Variants of an antibody Fv against a cupin domain protein

The starting design is an antibody Fv that sits mainly on the loops of its target, a cupin domain-containing protein from Actinomycetota, with both variable domains taking part. Every complex described here is a computed model, and every outcome is a prediction drawn from such models rather than a measurement.

Target sequence: MGPYTIFHAHELDWQPRREGDPRLAAGLADGLTQSRANLFRYPPGAVGRRHVDPIQEEVFVVLAGTLTVHLGEGDAPERHELAAGSVLAVRPGTALQLSNRGEEELRLFIYGAPPERGETTFLPPIG

Starting design: VH: QVQLVQSGAEVKKPGASVKVSCKAFGYIFIKHSLHWVRQAPGQGLEWVGWISPSKGNSNYAQKFQGRVTMTRDTSISTAYMELSRLRSDDTAVYYCARQDNENYAFDIWGQGTMVTVSS VL: DIQMTQSPSSVSASVGDRVTIACRASESIYDDVNWYQQRPGKAPQLLIYAASNLQSGVPSRFSGSGSGTDFTLTINSLQPEDFATYYCQQSRKSTRTFGGGTKLEIK

Computed backbone of the complex, before any changes:
């Protein structure tokens, strides 16, 4: 493994994470050792999995479109709308769900450390 | 080639302790959580706990709380499970397994370590 | 903890048969179920993740289905190498739990 990896935009490998997932991700983790990163494309209406991670912190950067994020556990979590250019930093132990409730494609850069998905727990989704 | 290689079989007396090792090859050790699973002879699979190699955090199944300790040495890409105050019903094959970061399934398993506890 | 109940505990079948194995969770786990194959004397191997996704290298005669609480592993056109014990596992919570296993014996 060399000291750096360049991921040119035309070389990104966009794949669904699992069968039936409308979201596309391009993984950047192969270029990293102490952290993990992904680029995501959320078509209108796409909803990510609601989860909490006890050890990983995450940073979300909105590259295009508008991110809807629900923060916290329970049936009435905080809801925030984040425009392109916004940055969200989430410490371990905070439940979150990302979604695209707008009419344009949402594009995100998502970064997390440490790289392993420790004791992740999935929660019932918000609407 | 990605693999997990475990230490050899152990024979112990009741009341003793055992420490099983699990060495990772072919991937960056701190990038994946590791789990320990045991299987008594003729029985099914039983989850023991997991460890974060990067942070050293761990969590154990309730029945093992107070008797199991999971540790790691990142300099040699090795995880350990120590089980104390052994009793005959701890006789089992102990597996380590790697968690996939995207689907959370156990995609790589060690070959298993037989631990026999007998008087 | 989430209990996983697997049935049947054993099944005998002939080469070429279609075999189904059931797994039920004590609460909804959506599609967070994984299936493992364990040949005699060997470590388990991942077959299917997220209810229906084949792990790389797994033959297409294996398939998984279900969501919520009820899940099925299906083996079409059973082959001699499929003689093994099969386990389901939930991964919705970090405290993993396995089904009791289904031993598949070839007639």
């Amino acid at each position: 493994m060399g000291p750096y990896t360049i991921f040119h935009a035309h070389e990104l490998d966009w794949q669904p994470r699992r069968e039936g997932d409308p979201r596309l991700a391009a993984g950047l983790a192969d270029g990293l050792t102490q952290s993990r990163a992904n680029l995501f494309r959320y078509p209108p209406g796409a909803v990510g999995r609601r989860h909490v991670d006890p050890i990983q912190e995450e940073v979300f950067v909105v590259l295009a479109g508008t991110l809807t994020v629900h923060l916290g556990e329970g049936d009435a979590p905080e809801r925030h709308e984040l425009a392109a250019g916004s940055v969200l930093a989430v410490r371990p132990g905070t439940a979150l769900q990302l979604s695209n409730r707008g009419e344009e494609e949402l594009r995100l850069f998502i970064y997390g450390a440490p790289p392993e998905r420790g004791e992740t727990t999935f929660l019932p989704p918000i609407g | 080639q990605v693999q997990l290689v475990q230490s050899g079989a152990e024979v112990k007396k009741p009341g003793a302790s055992v420490k099983v090792s699990c060495k990772a090859f072919g991937y960056i050790f701190i990038k994946h959580s590791l789990h320990w699973v045991r299987q008594a002879p003729g029985q099914g699979l039983e989850w023991v706990g997991w460890i974060s190699p990067s942070k050293g955090n761990s969590n154990y199944a309730q029945k093992f709380q107070g008797r199991v300790t999971m540790t790691r040495d990142t300099s040699i890409s090795t995880a350990y499970m120590e089980l104390s105050r052994l009793r005959s019903d701890d006789t089992a094959v102990y597996y380590c397994a790697r968690q996939d970061n995207e689907n959370y399934a156990f995609d790589i398993w060690g070959q298993g370590t037989m631990v026999t506890v007998s008087s | 903890d989430i209990q996983m109940t697997q049935s049947p505990s054993s099944v005998s079948a002939s080469v070429g048969d279609r075999v189904t194995i059931a797994c039920r969770a004590s609460e909804s786990i959506y599609d967070d179920v994984n299936w493992y194959q364990q040949r005699p004397g060997k470590a388990p191997q991942l077959l299917i993740y997220a209810a229906s996704n084949l792990q790389s290298g797994v033959p297409s005669r294996f398939s998984g289905s279900g969501s919520g609480t009820d899940f099925t592993l299906t083996i079409n056109s059973l082959q001699p190498e499929d003689f093994a014990t099969y386990y389901c596992q939930q991964s919705r919570k970090s405290t993993r739990t396995f089904g009791g296993g289904t031993k598949l014996e070839i007639k």

Binder residues carry the prefix H: for the heavy chain or L: for the light chain, and target residues have no prefix. Numbering runs sequentially along each chain and follows no antibody scheme.

The center of the site is the target loop from Pro114 to Pro125. H:Ser52 and H:Ser54 hydrogen-bond to Glu116, H:Trp50 lies against Gly118 and Glu119, and CDR-H3 holds Arg117 through H:Gln99, H:Asn101 and H:Tyr104. The light chain follows the rest of the loop, with L:Arg92 at Phe122 and L:Tyr30 at Pro125. Alongside is a basic patch, where H:Glu102 pairs with Arg17 and Arg36, L:Asp31 with Arg18, and L:Asp32 with Arg18 and Arg49. Each round makes its replacements in the running best, initially this design, and is compared with it.

1. The pair H:E102D and L:S52N is predicted to be advantageous. In CDR-H3, the aspartate keeps the glutamate's salt bridges to Arg17 and Arg36 on a side chain one methylene shorter. In CDR-L2, the asparagine only grazes Glu19, as the serine does. The contacts therefore do not explain the gain or assign it to either replacement. Both are carried forward.

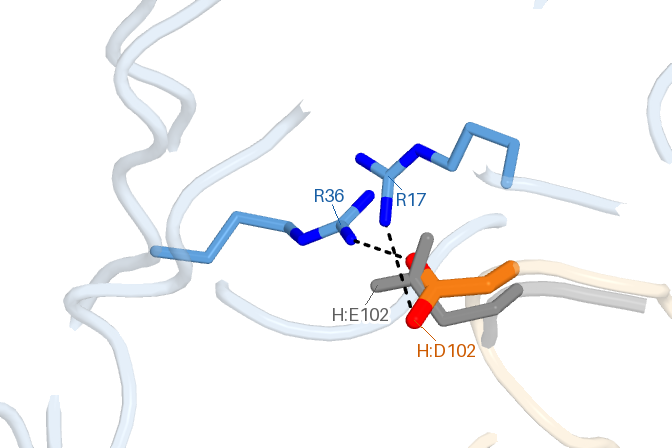
H:E102D beside Arg17 and Arg36, with the old side chain in gray, the new one in orange and the target's residues in blue. In every panel, a dashed line is a polar contact in that particular model; the text follows the consensus of the predictions, so the two can differ.

2. On its own, H:N101E is predicted to be advantageous. The asparagine in this CDR-H3 position rests on Arg117 and hydrogen-bonds to its backbone. Glutamate does the same, extends the packing to Glu116 and bonds to Arg36 through its own main chain. Elsewhere, H:Lys31 settles against Thr33 and L:Ser94 gains a hydrogen bond to Glu119. A better local fit may account for the gain, since the new carboxylate forms no salt bridge. The replacement joins the running best.

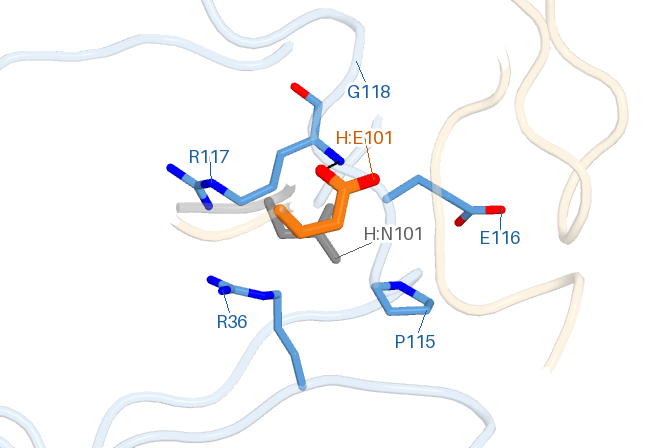
H:N101E with Arg36 and the target loop from Pro115 to Gly118.

3. In CDR-L3, L:S91V together with L:T95P is predicted to be advantageous. Neither makes much direct contact: the valine brushes Thr120 as well as the Phe122 that serine skims, and the proline just reaches Glu119, whereas threonine has no lasting contact. Around them, H:Trp47 and L:Arg96 now pack against Glu119 in place of H:Asn59, and H:Gln99 moves its hydrogen bond from the backbone of Arg117 to that of Gly118. Proline and valine both restrict the main chain, so the pair may act by shaping CDR-L3 and positioning its neighbors. Both are kept.

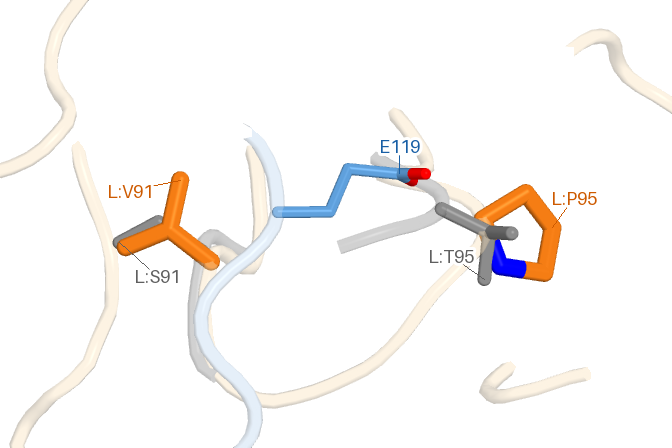
L:S91V and L:T95P shown with the target's Glu119.

4. Combining H:K31M with H:W50R is predicted to be severely damaging. Methionine in CDR-H1 still lies against Thr33 and Pro115, but it cannot donate the lysine's hydrogen bonds to the backbone of Ala29 and Leu32. Arginine in CDR-H2 stays on Gly118 and Glu119 but loses the tryptophan's contact with Ile55 and its hydrogen bond to Glu119, with no salt bridge in return. The bonds from H:Ser52 to Glu116 and H:Gln99 to Gly118 also go. Either replacement could be responsible, and neither is kept.

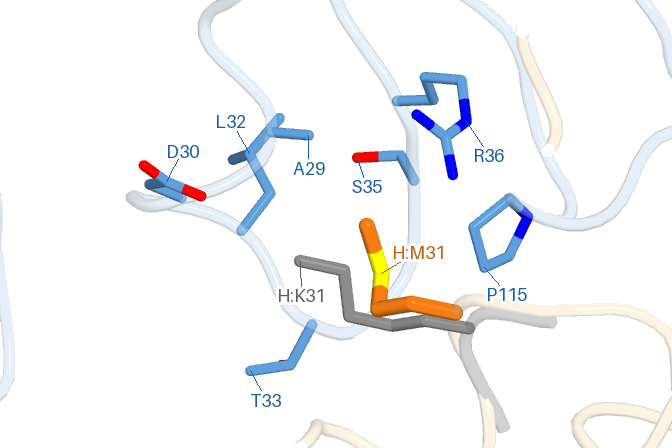
H:K31M among target residues including Ala29, Leu32, Thr33 and Pro115.

5. Two lysines, H:E101K and L:N53K, are predicted to be damaging together. H:Lys101 gives up the glutamate's packing on Glu116 and Arg117 and its bond to the Arg117 backbone, making only a main-chain bond to Arg36. In CDR-L2, L:Lys53 trades a hydrogen bond to the Glu19 backbone for packing and a salt bridge with that residue. A positive charge near Arg36 and Arg117 is a plausible liability, although this round does not separate the two replacements. The running best stands.

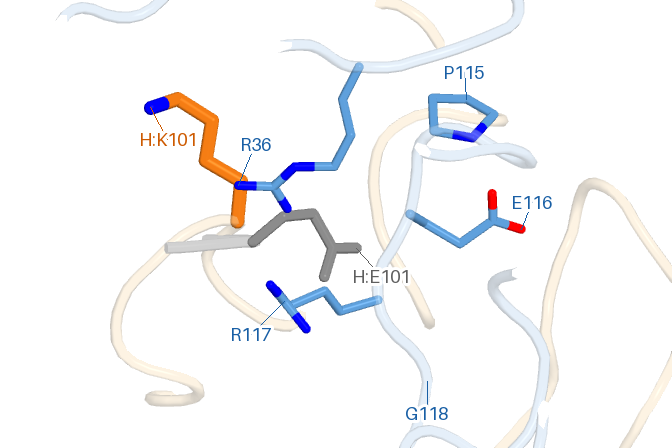
H:E101K shown with Arg36, Glu116, Arg117 and neighboring target residues.

6. The replacement L:R92Y is predicted to be tolerated, with no real change. Tyrosine preserves this CDR-L3 position's main-chain hydrogen bond and packing with Phe122. It removes a positive charge from beside Arg49, which L:Tyr30 now contacts, but it also loses the arginine's bond to the Leu123 backbone. These effects may roughly cancel, and the arginine stays.

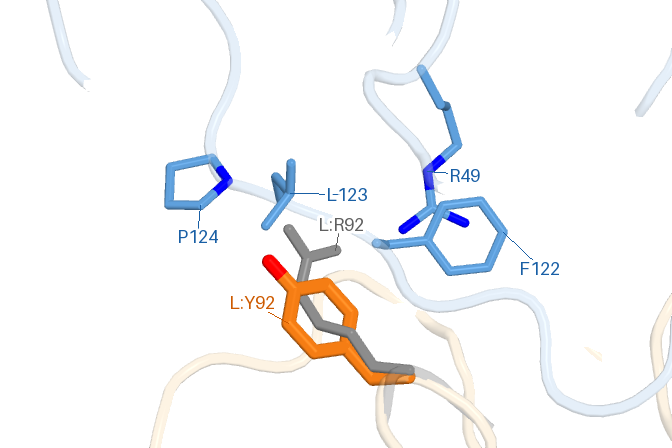
L:R92Y next to Arg49, Phe122, Leu123 and Pro124.

7. With H:N57V and L:N53D, the prediction is that both together are tolerated, leaving the design about level. Valine in CDR-H2 leans on Ile55 as the asparagine does, so that contact seems not to need a polar group. The aspartate loses the bond to the Glu19 backbone and puts a like charge near that residue, while L:Asp31 stops packing against Arg18. This part of the site may be forgiving, or the valine may offset a cost. Neither is adopted.

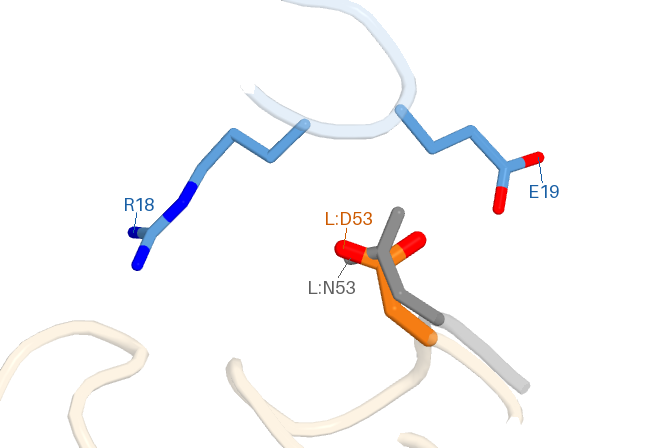
L:N53D beside the target's Arg18 and Glu19.

8. H:E101S is predicted to be tolerated, neither helping nor hurting. Serine lacks the glutamate's contacts with Glu116 and Arg117 and makes just a main-chain bond to Arg36. The surroundings adjust: H:Gln99 picks up the Arg117 backbone, H:Ile30 meets Pro115 and H:Ser52 meets Ile55, while H:Ser33 and H:Asn59 lose hydrogen bonds. A negative charge is evidently not required here, which argues against a purely electrostatic reading of round 2. The running best retains glutamate.

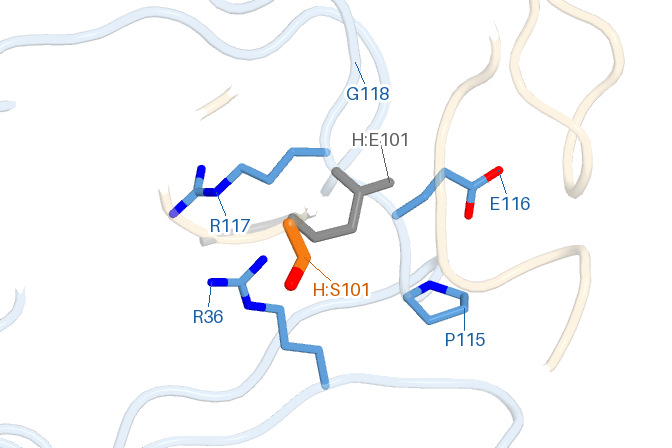
H:E101S with Arg36 and target residues Pro115 through Gly118.

9. Making H:S54E and L:R96Y together is predicted to be severely damaging. In the running best, H:Ser54 bonds to Glu116 through both main chain and hydroxyl, while L:Arg96 in CDR-L3 lies against Glu119 and bonds to the Thr120 backbone. The variant cannot be placed reliably on the target, so its contacts are unknown. A larger, acidic side chain could crowd and repel Glu116, and removing the arginine could leave Glu119 less well accommodated, but both ideas are conjecture. The pair is dropped.

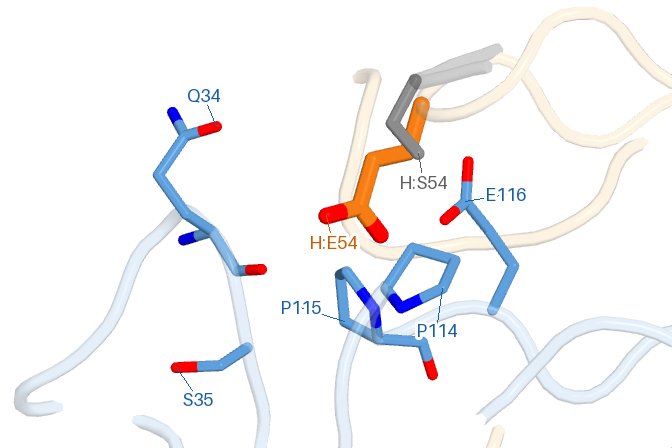
H:S54E laid onto the earlier design's pose, with Gln34, Ser35, Pro114, Pro115 and Glu116.

10. The reversion H:D102E is predicted to be tolerated, with essentially no difference. Either acid bridges to Arg17 and Arg36, although with glutamate H:Trp50 loses its hydrogen bond to Glu119. Side-chain length seems to matter little in this background. The gain in round 1 may thus owe something to L:S52N, or may depend on the residues then surrounding the site. Aspartate remains in place.

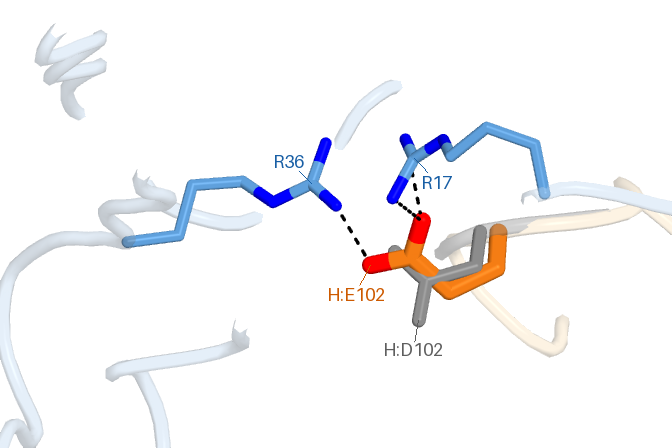
H:D102E alongside Arg17 and Arg36.

11. In CDR-H1, H:S33T is predicted to be tolerated without being a gain. Threonine keeps the serine's hydrogen bond to the Gly118 backbone, adds one to the Arg117 backbone and packs against Gly118. H:Tyr104 and L:Arg96 also gain bonds, while H:Asn59 loses its bond to Glu119. The richer set of contacts does not translate into a better outcome, perhaps because new polar contacts must pay for displacing water. Serine is retained.

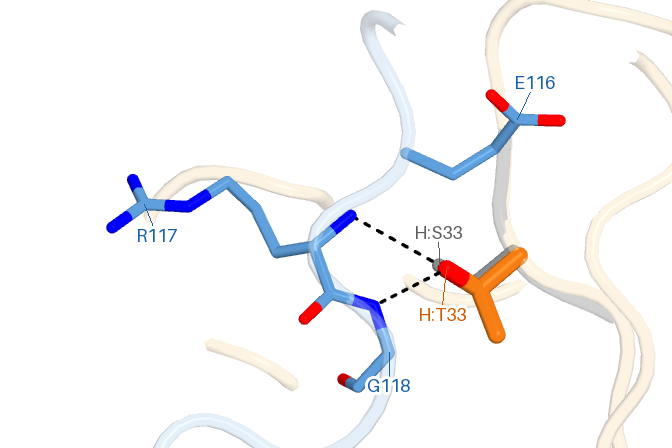
H:S33T against Glu116, Arg117 and Gly118.

12. The combination of H:K31F and L:D31T is predicted to be damaging. Phenylalanine spreads across Ala29, Thr33, Arg36 and Pro115 but forfeits the lysine's bonds to the target backbone. In CDR-L1, threonine reduces the aspartate's packing and salt bridge with Arg18 to a hydrogen bond. As in round 4, removing H:Lys31 accompanies a poorer result, suggesting that nonpolar packing is no substitute for its amino group, though a second replacement clouds both cases. Neither goes forward.

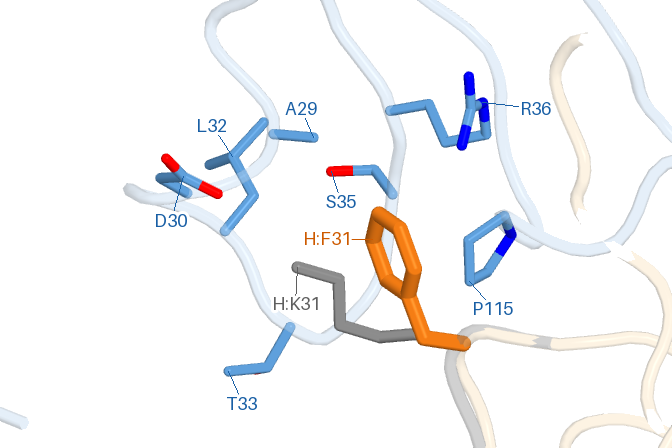
H:K31F among target residues including Ala29, Leu32, Thr33, Arg36 and Pro115.

13. Pairing H:Q99S with L:R92Y is predicted to be damaging. Serine in CDR-H3 loses the glutamine's bond to the Gly118 backbone and finds no stable partner. The bonds from H:Ser33 to Gly118 and H:Trp50 to Glu119 disappear too, although new contacts form at Arg18, Thr120 and Thr121. The tyrosine holds Phe122 as it does in round 6, where it is tolerated alone, so H:Q99S is the likelier cause, probably because serine is too short to reach the loop. The running best is unchanged.

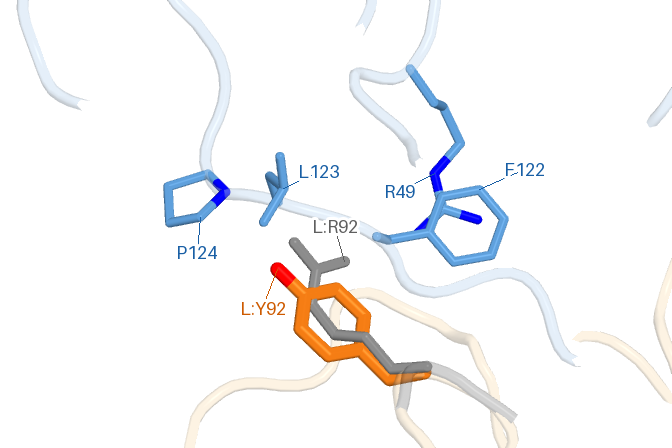
L:R92Y shown with Arg49 and the target stretch from Phe122 to Pro124.

14. Two leucines, H:Q99L and L:P95L, are predicted to be damaging as a pair. H:Leu99 only skims Arg117 and Gly118, and its side chain cannot make the glutamine's hydrogen bond. L:Leu95 loses even the proline's slight contact with Glu119. H:Ser33 again lets go of Gly118, and H:Trp47 comes away from Glu119. This fits a need for a long polar side chain at H:99, but the loss of the proline may contribute as well. Both are set aside.

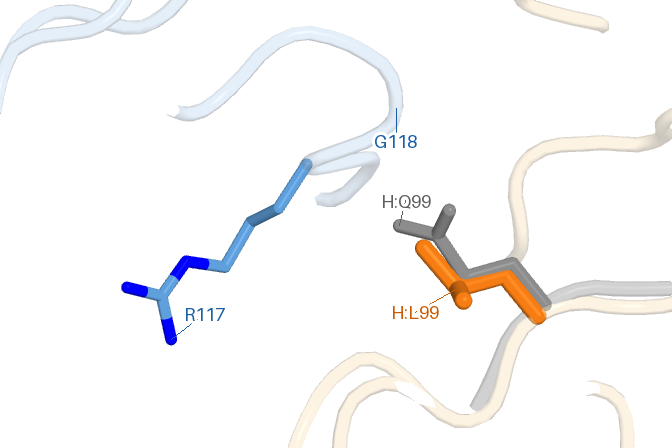
H:Q99L next to Arg117 and Gly118.

The best design overall is the running best from round 3, which carries H:N101E, H:E102D, L:S52N, L:S91V and L:T95P. Taken together, these replacements are predicted to be strongly advantageous over the start, and the interface is modeled with confidence.

Final design: VH: QVQLVQSGAEVKKPGASVKVSCKAFGYIFIKHSLHWVRQAPGQGLEWVGWISPSKGNSNYAQKFQGRVTMTRDTSISTAYMELSRLRSDDTAVYYCARQDEDNYAFDIWGQGTMVTVSS VL: DIQMTQSPSSVSASVGDRVTIACRASESIYDDVNWYQQRPGKAPQLLIYAANNLQSGVPSRFSGSGSGTDFTLTINSLQPEDFATYYCQQVRKSPRTFGGGTKLEIK

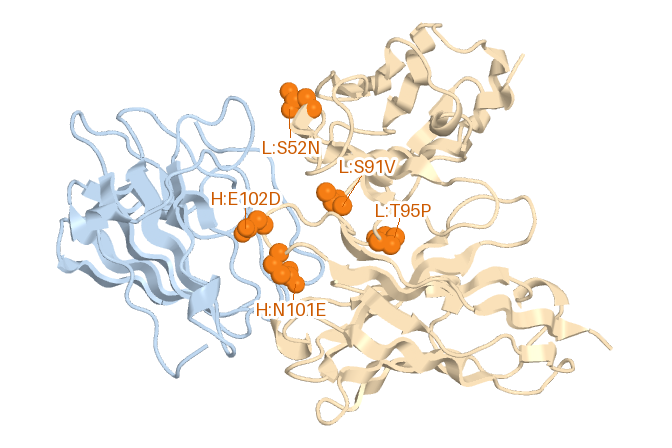
The whole final complex, with the target in pale blue, the binder in pale orange and the side chains that differ from the start as orange spheres.

The predictions favor a binder that follows the Pro114 to Pro125 loop with hydrogen bonds and flanks it with aromatic rings. That means glutamine at H:99 and serine or threonine at H:33 for the Gly118 backbone, small hydroxyl side chains at H:52 and H:54 for Glu116, and H:Trp50, H:Tyr104 and L:Arg96 along the stretch from Arg117 to Phe122. Valine at L:91 and proline at L:95 are favored as a pair, apparently as indirect support. Beside the loop, the favored designs offer H:Lys31 to the backbone of Ala29 and Leu32, and meet the target's arginines with acids at L:31, L:32 and H:102, the last being either aspartate or glutamate. Several of these preferences rest on paired replacements or on modeled contacts alone.

There is room for glutamate or serine at H:101, for arginine or tyrosine at L:92, and for H:Val57 combined with L:Asp53. The clearest thing to avoid is a short or nonpolar residue at H:99. With less certainty about individual blame, the predictions also disfavor hydrophobic residues at H:31, lysine at H:101, loss of the acid at L:31, and above all the pairs that disturb H:Trp50, H:Ser54 or L:Arg96 around Glu116 and Glu119.